# Substitutions in an antibody Fv against an HMA domain-containing protein

The target is an HMA domain-containing protein: MTKKLTFKTNIKCNGCIATVTPFFQKNESIKKWSVDLESPDRVLTVELEGGKASEVENLIKEAGYVSEPIG

The starting Fv, numbered sequentially along each chain: VH: QVQLVQSGAEVKKPGSSVKVSCKASGYTFKYSSISWVRQAPGQGLEYLGIISPSPDSTNYNEKFKGRVTITADKSTSTAYMELSSLRSEDTAVYYCARGYLVTDDDDESSNVWGQGTMVTVSS VL: DVVMTQSPLSLPVTLGQPASISCRSSQSLVDSNGNTFLYWFQQRPGQSPRRLIYEGSNRDSGVPDRFSGSGSGTDFTLKISRVEAEDVGVYYCMQFLDADRTFGQGTKLEIK

The two are predicted to dock like this:
């Protein structure tokens, strides 16, 4: 069963997304993702199957960005 | 089909308030921001502010801080922009636009704007 | 506040000829990682604006390749290689370096 999680991030441009993309692609639990580049919080939305929010946060940190789960 | 449909034209007196609606369809409303931009007759574009419906956060142009309130109703997929203490220079067409969204599989970035709402402020 | 200045403000062009619109910002729109926060919009007569170019030089989906963006730092250019009748309208540059956004004054492109 997939679930949708959202995160506040500092991912603010297409170049930033290109940096993050390989980290997401390596994780098989991430089925879909999107970033709203205009959102005040640069909201990342992730569809997970079998993973945790903390795994997404770790991937974003490894890519050099910051995230925080939101509701 | 992604659409943003705005409420109809308004005529207001100075000192009053106006609330313009922007109803979204064709996508998941709460995951994309809605921004507001205005254009006075014969003039250029001016940014007012933006809302992310989840987590219901906003950012406003400093010029309008204190006069503009942007809200979202997730149950009706509708964003609102309210401008108070209206002056004649607030006469403009007000636009809503969907935030730029980048996805992993498809480029779902969208160039989607509402049709505009004329607000006329006159005594 | 980042001030955006466009030139020219009025641009009559002969069909089939090139057009060039300049945009200058009061501060650099390139961050320390080399990312550019400059955007171009088109507004055809009687229509809502539409984004043409994002992040300095990237065309949005559905934008003809006769449109190109270039520049860096504080000086940016939108070029139309061969102007068509459908290109009539007003063109705006916009900065999005910080949370706020600032548009240039607009350049009105007309067929002469």
């Amino acid at each position: 069963m997939t679930k949708k999680l959202t995160f506040k991030t500092n991912i603010k441009c297409n170049g930033c997304i290109a940096t993050v993309t390989p980290f997401f692609q390596k994780n098989e639990s991430i089925k879909k993702w999107s970033v709203d580049l205009e959102s005040p919080d640069r909201v990342l939305t992730v569809e997970l199957e079998g993973g945790k929010a903390s795994e997404v946060e770790n991937l974003i940190k490894e890519a050099g960005y910051v995230s925080e789960p939101i509701g | 089909q992604v659409q943003l449909v705005q409420s109809g034209a308004e005529v207001k007196k100075p000192g009053s308030s106006v609330k313009v609606s922007c109803k979204a369809s064709g996508y998941t409303f709460k995951y994309s921001s809605i921004s507001w931009v205005r254009q006075a007759p014969g003039q250029g574009l001016e940014y007012l502010g933006i809302i992310s419906p989840s987590p219901d956060s906003t950012n406003y142009n400093e010029k309008f801080k204190g006069r503009v309130t942007i809200t979202a109703d997730k149950s009706t997929s509708t964003a609102y922009m309210e401008l108070s203490s209206l002056r004649s220079e607030d006469t403009a067409v007000y636009y809503c636009a969907r935030g730029y969204l980048v996805t992993d599989d498809d480029d779902e970035s969208s160039n989607v704007w509402g049709q505009g709402t004329m607000v006329t402020v006159s005594s | 506040d980042v001030v955006m200045t466009q030139s020219p403000l009025s641009l009559p062009v002969t069909l089939g000829q090139p057009a060039s619109i300049s945009c200058r910002s009061s501060q650099s729109l390139v961050d320390s990682n080399g990312n550019t926060f400059l955007y171009w919009f088109q507004q055809r007569p009687g229509q809502s604006p539409r984004r043409l170019i994002y992040e300095g030089s990237n065309r949005d989906s559905g934008v003809p390749d006769r449109f190109s963006g270039s520049g860096s730092g504080t000086d940016f250019t939108l070029k139309i290689s061969r102007v068509e009748a459908e290109d009539v309208g007003v063109y705006y540059c916009m900065q999005f370096l910080d949370a706020d956004r600032t548009f240039g004054q607009g350049t009105k492109l007309e067929i002469k």

Every structure and binding outcome here comes from computation, not from experiment.

## Heavy-chain p.Thr103Gly

Now, when it comes to p.Thr103Gly, predicted binding to the target gets better. This CDR-H3 threonine rests against target Ser34, whereas glycine only grazes target Trp33 and Ser34. Less contact doesn't explain a gain, but glycine's backbone freedom may help the loop settle along this target strand. The substitution is carried forward.

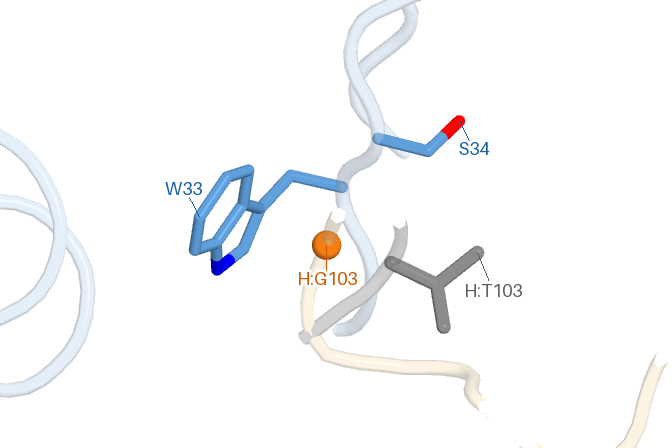
Heavy-chain p.Thr103Gly beside target Trp33 and Ser34, with the old residue in gray, the new in orange and the target's in blue. Only one of the repeated predictions is pictured each time, with dashes for its possible hydrogen bonds; some don't hold up in repeat predictions, and the text doesn't count them.

## Heavy-chain p.Arg98His

In comparison to the best design so far, the mutant carrying p.Arg98His shows a large loss of predicted affinity. Arg98, at the base of CDR-H3, hardly reaches target Glu38, and the mutant cannot be placed reliably on the target. The arginine may support the loop's shape or offer a favorable charge near that glutamate. It stays.

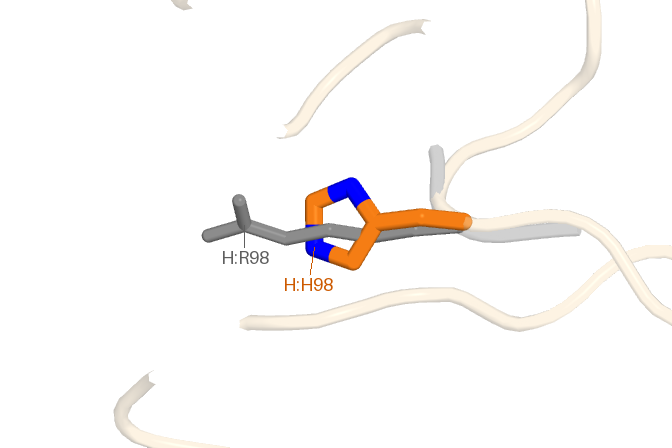
Heavy-chain p.Arg98His laid onto the earlier design's pose, with no target residue near enough to draw.

## Heavy-chain p.Gly103Gln

If I had to sum up the prediction for p.Gly103Gln in a word, it'd be worse. Glutamine restores contact with target Ser34, and heavy-chain Leu101 joins it there, while light-chain Arg101 loses its packing against target Glu38. As with threonine, touching Ser34 seems not to repay the cost of a side chain, so glycine remains.

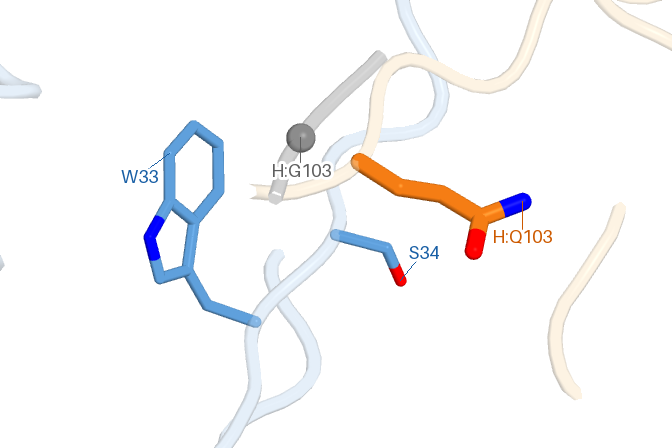
Heavy-chain p.Gly103Gln with target Trp33 and Ser34.

## Heavy-chain p.Asp104Ser

Computed binding affinity following p.Asp104Ser turns out higher. Both residues at this CDR-H3 position lie against target Trp33, pair with it backbone to backbone, and add a side-chain hydrogen bond to its backbone. Serine drops the contact with target Lys32. My inference is that a small neutral hydroxyl keeps the hydrogen bonding without the cost of stripping water from a carboxylate. Serine is adopted.

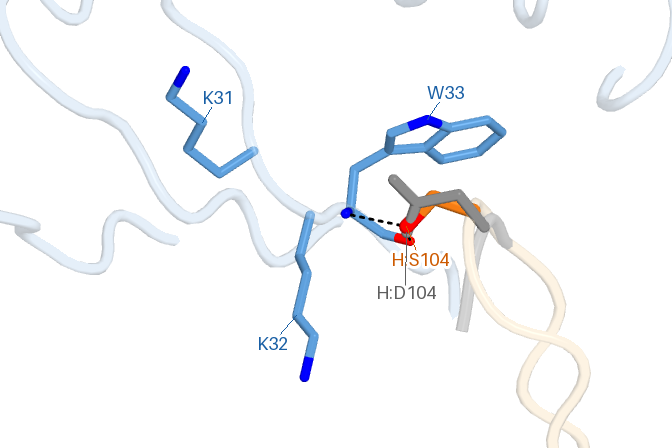
Heavy-chain p.Asp104Ser with target Lys31, Lys32 and Trp33.

## Heavy-chain p.Ile50Lys

Introduced into the binder, p.Ile50Lys gives a modelled affinity that is badly compromised. The CDR-H2 isoleucine sits against target Glu38 and Pro40. Lysine still touches Glu38 and hydrogen-bonds to its backbone, and heavy-chain Ser35 gains a bond to the same glutamate, but the Pro40 contact goes.

Nearby, heavy-chain Ser52 and Ser57 lose their hydrogen bonds to target Ser39 and Asp41, and heavy-chain Pro55 leaves target Ile70. The long charged side chain apparently unseats CDR-H2. Isoleucine stays.

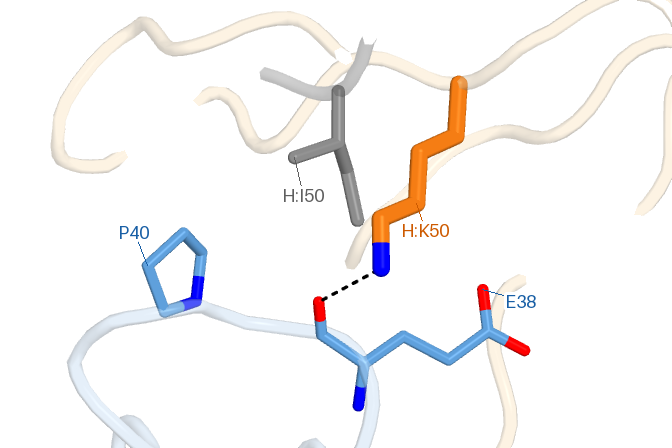
Heavy-chain p.Ile50Lys with target Glu38 and Pro40.

## Light-chain p.Tyr54Gln

Now, when it comes to p.Tyr54Gln, predicted binding stays about where it was. This framework tyrosine leans on target Asn14, which glutamine only brushes. Heavy-chain Pro55 picks up target Lys8 and Asp41, while light-chain Phe37 and Phe96 let go of target Lys12 and Glu38, respectively. These changes may roughly cancel, and tyrosine is retained.

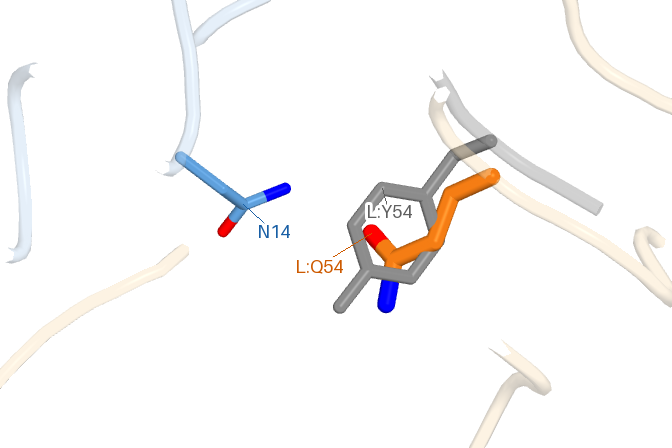
Light-chain p.Tyr54Gln with target Asn14.

## Heavy-chain p.Tyr100Phe, p.Gly103Thr and p.Ser104Ile with light-chain p.Tyr54Asp

In comparison to the best design so far, the mutant carrying these four substitutions shows a steep loss of predicted affinity. Beforehand, heavy-chain Tyr100 meets target Leu37 and Glu38, heavy-chain Ser104 bonds to target Trp33, and light-chain Tyr54 touches target Asn14. Afterward, there is no dependable pose to inspect. Restoring heavy-chain Thr103 undoes an earlier gain and plausibly contributes, but the blame can't be apportioned. None is kept.

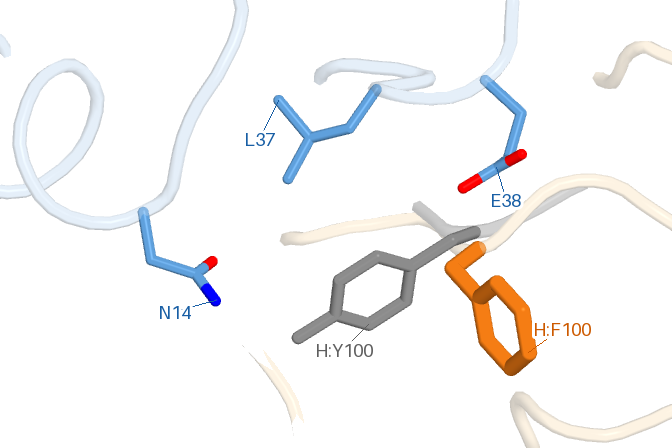
Heavy-chain p.Tyr100Phe with target Asn14, Leu37 and Glu38.

## Heavy-chain p.Tyr31Asp, p.Pro55Val and p.Tyr100His with light-chain p.Asn35Ser

If I had to sum up the prediction for these four in a word, it'd be better. In CDR-H1, Asp31 trades tyrosine's packing against target Lys4, Thr6 and Thr45 for a salt bridge to Lys4. In CDR-H2, Val55 keeps proline's contact with target Ile70 and adds target Lys8 and Asp41.

Heavy-chain His100 retains the backbone pairing with target Leu37 and the contact with target Glu38, while packing against Leu37 passes to light-chain Phe96. Light-chain Ser35 touches target Cys13 just as asparagine does, and light-chain Phe37 loses target Lys12. The charge pair and valine's wider reach are both plausible contributors, though neither is tested alone. All four are carried forward.

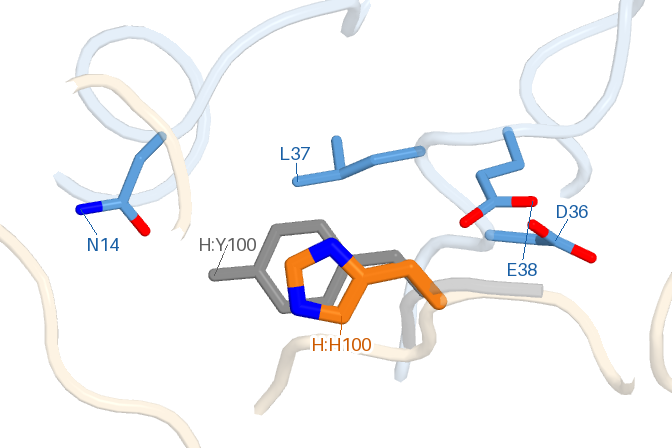
Heavy-chain p.Tyr100His with target Asn14, Asp36, Leu37 and Glu38.

## Light-chain p.Tyr54Arg

Computed binding affinity following p.Tyr54Arg turns out lower. Arginine gives up most of tyrosine's contact with target Asn14, but so does the tolerated glutamine, so that alone is a poor explanation. Light-chain Glu55 gains a hydrogen bond to target Asn14 while leaving target Cys13, and light-chain Phe96 loses target Leu37 and Glu38. The added charge may disturb its neighbors. Tyrosine stays.

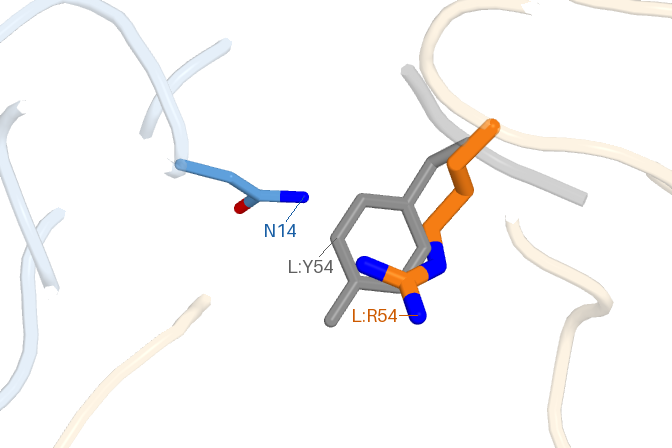
Light-chain p.Tyr54Arg with target Asn14.

## Heavy-chain p.Ser54Ala

Introduced into the binder, p.Ser54Ala gives a predicted affinity that is essentially conserved. The CDR-H2 serine skims target Val43 and Ile70, and alanine settles more closely against Val43. The hydroxyl appears dispensable, but the small nonpolar contact brings no clear benefit, so serine remains.

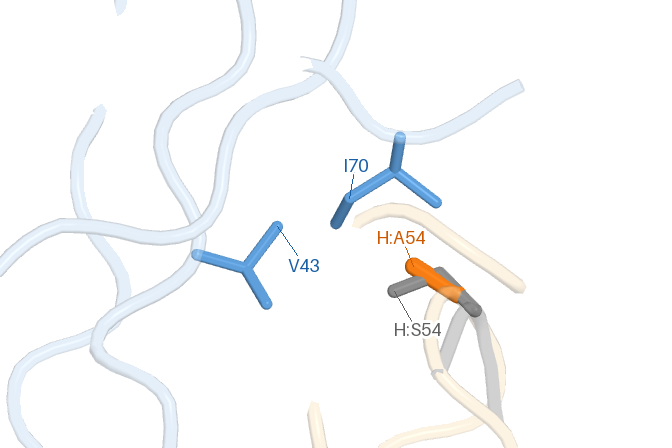
Heavy-chain p.Ser54Ala with target Val43 and Ile70.

## Heavy-chain p.Gly103Lys

Now, when it comes to p.Gly103Lys, modelled binding gets worse. Lysine presses against target Ser34, which glycine scarcely reaches. Target Glu38 gains a hydrogen bond from the heavy-chain His100 backbone and packing from light-chain Arg101, but loses its salt bridge to light-chain Arg51. Threonine, glutamine and lysine all trail glycine, suggesting a need for room or flexibility. Glycine is kept.

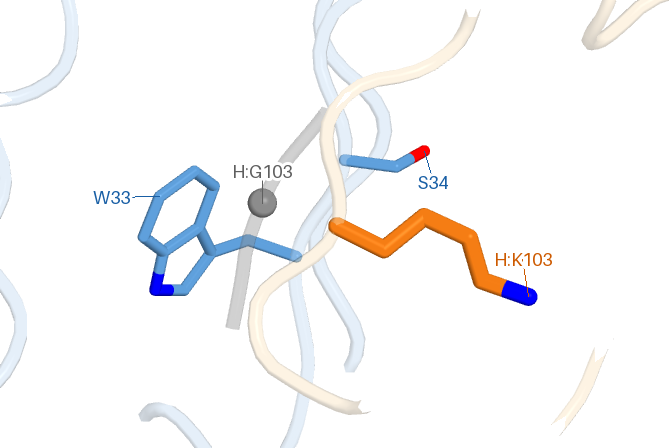
Heavy-chain p.Gly103Lys with target Trp33 and Ser34.

## Heavy-chain p.His100Leu

In comparison to the best design so far, the mutant carrying p.His100Leu shows little change in predicted affinity. Leucine preserves the backbone pairing with target Leu37 and the contact with target Glu38. It also takes over packing against Leu37 from light-chain Phe96, while light-chain Tyr39 reaches target Glu38. The backbone bond may matter more than which of these side chains is present. Histidine stays.

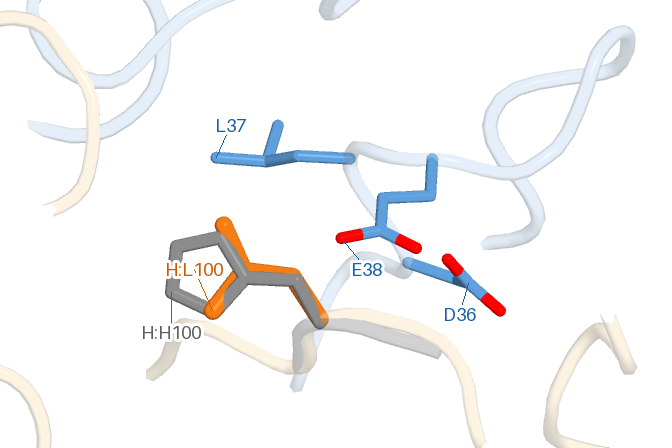
Heavy-chain p.His100Leu with target Asp36, Leu37 and Glu38.

## Heavy-chain p.Ser104Leu

In a word, the prediction for p.Ser104Leu is worse. Leucine keeps the packing and backbone pairing with target Trp33, but has no hydroxyl to make serine's additional hydrogen bond. Next door, heavy-chain Asp105 loses its salt bridge to target Lys32. Those polar losses probably account for the decline, and serine is retained.

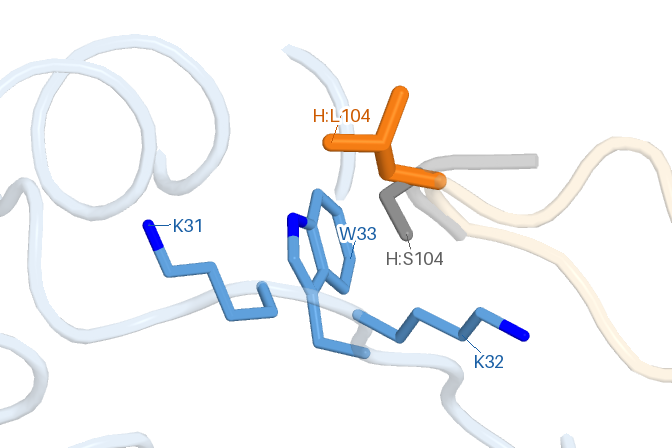
Heavy-chain p.Ser104Leu with target Lys31, Lys32 and Trp33.

## Heavy-chain p.Ser57Trp, p.Asn59Phe and p.Ser104Met with light-chain p.Tyr54Asn

Computed binding affinity following these substitutions turns out much lower. Heavy-chain Trp57 swaps a hydrogen bond to target Asp41 for contact with target Pro40. Heavy-chain Asn59 brushes that proline, whereas phenylalanine finds no lasting partner. Heavy-chain Met104 spreads across target Lys31, Lys32 and Trp33 but lacks serine's side-chain bond, and light-chain Asn54 replaces packing against target Asn14 with a hydrogen bond.

Heavy-chain Ile50 and Val55 also lose target Pro40 and Asp41, respectively, and the salt bridge from light-chain Arg51 to target Glu38 breaks. Bulk seems a poor replacement for polar bonds, although no single cause is isolated. The set is dropped.

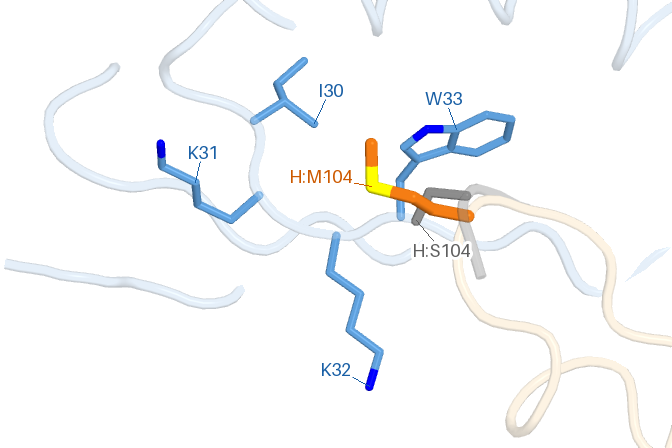
Heavy-chain p.Ser104Met with target Ile30, Lys31, Lys32 and Trp33.

## Heavy-chain p.Leu101Trp

Introduced into the binder, p.Leu101Trp gives a predicted affinity that is severely compromised. The CDR-H3 leucine lies against target Asp36. Tryptophan touches both that residue and target Ser34, and the heavy-chain His100 backbone gains a hydrogen bond to target Glu38. These contacts don't explain the loss, though the large ring may strain the loop. Leucine stays.

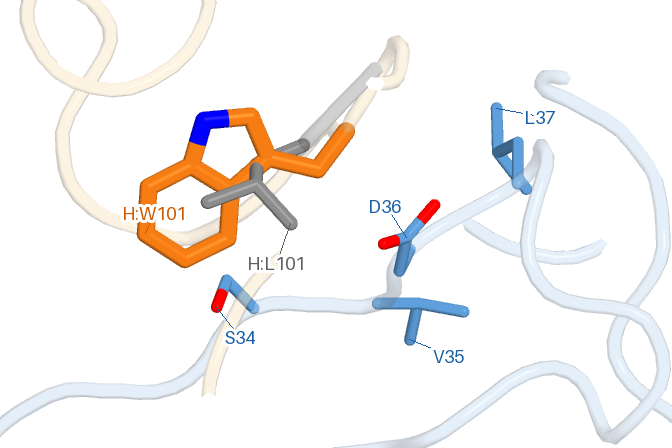
Heavy-chain p.Leu101Trp with target Ser34, Val35, Asp36 and Leu37.

## Heavy-chain p.Ser52Arg

Now, when it comes to p.Ser52Arg, predicted binding gets worse. Serine hydrogen-bonds to target Ser39, with which arginine makes only glancing contact. Heavy-chain Ile50 loses target Pro40, and heavy-chain Val55 and Ser57 both lose target Asp41. As with heavy-chain p.Ile50Lys, a long basic residue seems to pry CDR-H2 off the target loop despite the acidic residues there. Serine remains.

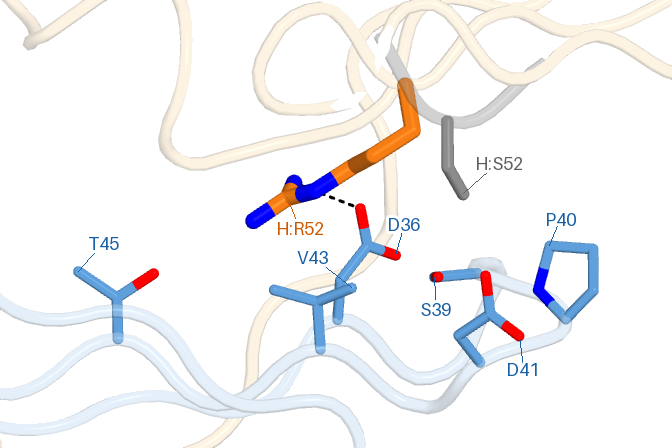
Heavy-chain p.Ser52Arg with target Asp36, Ser39, Pro40, Asp41, Val43 and Thr45.

## Heavy-chain p.Ser33Asn, p.Ile50Lys, p.Ser54Trp and p.Asn59Met

In comparison to the best design so far, this mutant shows a large loss of predicted affinity. Beforehand, heavy-chain Ser33 bonds to target Asp36 through both backbone and side chain, heavy-chain Ile50 covers target Glu38 and Pro40, and the other two positions make only faint contact. The mutant yields no trustworthy arrangement on the target. Since p.Ile50Lys is very damaging alone, it is a likely contributor, but that doesn't clear the others. None is carried forward.

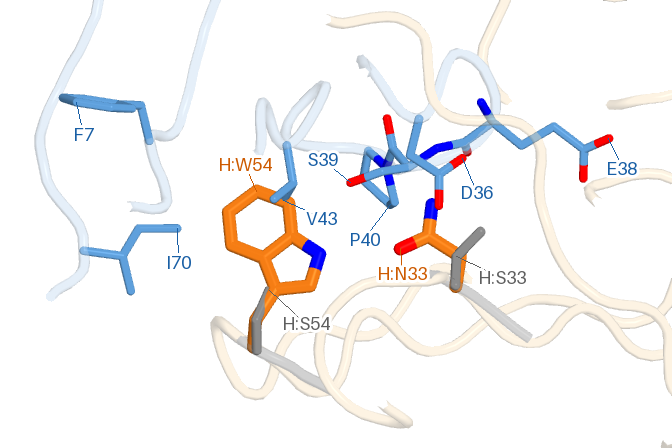
Heavy-chain p.Ser54Trp and p.Ser33Asn laid onto the earlier design's pose, near target residues including Asp36, Ser39, Val43 and Ile70.

## Light-chain p.Gly56Leu

If I had to sum up the prediction for p.Gly56Leu in a word, it'd be better. Neither residue at this CDR-L2 position makes sustained contact with the target, and light-chain Phe96 loses its contact with target Leu37, so the contacts don't explain the gain. Leucine might restrict the loop and steady light-chain Tyr54 and Glu55 against target Asn14. The substitution is kept.

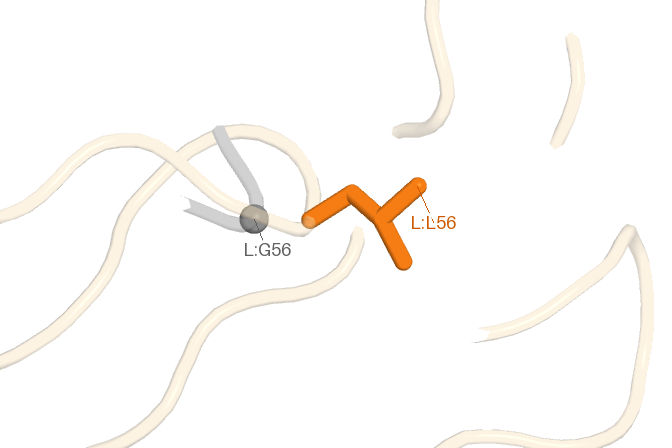
Light-chain p.Gly56Leu, with no target residue near enough to draw.

## The resulting design

The best design overall carries heavy-chain p.Tyr31Asp, p.Pro55Val, p.Tyr100His, p.Thr103Gly and p.Asp104Ser, plus light-chain p.Asn35Ser and p.Gly56Leu. It is predicted to bind far better than the starting Fv, and its interface is modelled with confidence.

Its sequence: VH: QVQLVQSGAEVKKPGSSVKVSCKASGYTFKDSSISWVRQAPGQGLEYLGIISPSVDSTNYNEKFKGRVTITADKSTSTAYMELSSLRSEDTAVYYCARGHLVGSDDDESSNVWGQGTMVTVSS VL: DVVMTQSPLSLPVTLGQPASISCRSSQSLVDSNGSTFLYWFQQRPGQSPRRLIYELSNRDSGVPDRFSGSGSGTDFTLKISRVEAEDVGVYYCMQFLDADRTFGQGTKLEIK

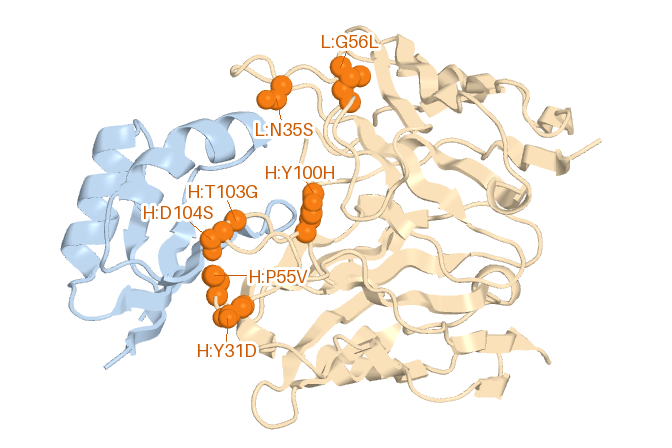
The whole final complex, with the target pale blue, the binder pale orange and side chains that differ from the start as orange spheres.

## What this target wants from a binder

The predictions favor a CDR-H3 whose backbone pairs with target Leu37, Val35 and Trp33 through heavy-chain positions 100, 102 and 104. Along that loop, they favor histidine or leucine at 100, leucine over tryptophan at 101, glycine at 103 and a small hydrogen-bonding serine at 104.

Against target Asp36 through Asp41, the favored heavy-chain surface is compact, with serines at 33, 52 and 57 for hydrogen bonds and nonpolar Ile50 and Val55 for packing. Modelled salt bridges join heavy-chain Asp31 and Asp105 to target Lys4 and Lys32, light-chain Asp31 to target Lys12, and light-chain Arg51 and Arg101 to target Glu38, though none is tested in isolation. Beside target Asn14, light-chain position 54 does better with neutral tyrosine or glutamine than with arginine.

The predictions disfavor long basic residues at heavy-chain 50 and 52, and extra bulk at heavy-chain 101, 103 and 104, even when it adds contact. They also favor heavy-chain Arg98 and light-chain Leu56, which make little or no contact with the target and may instead shape the loops that do.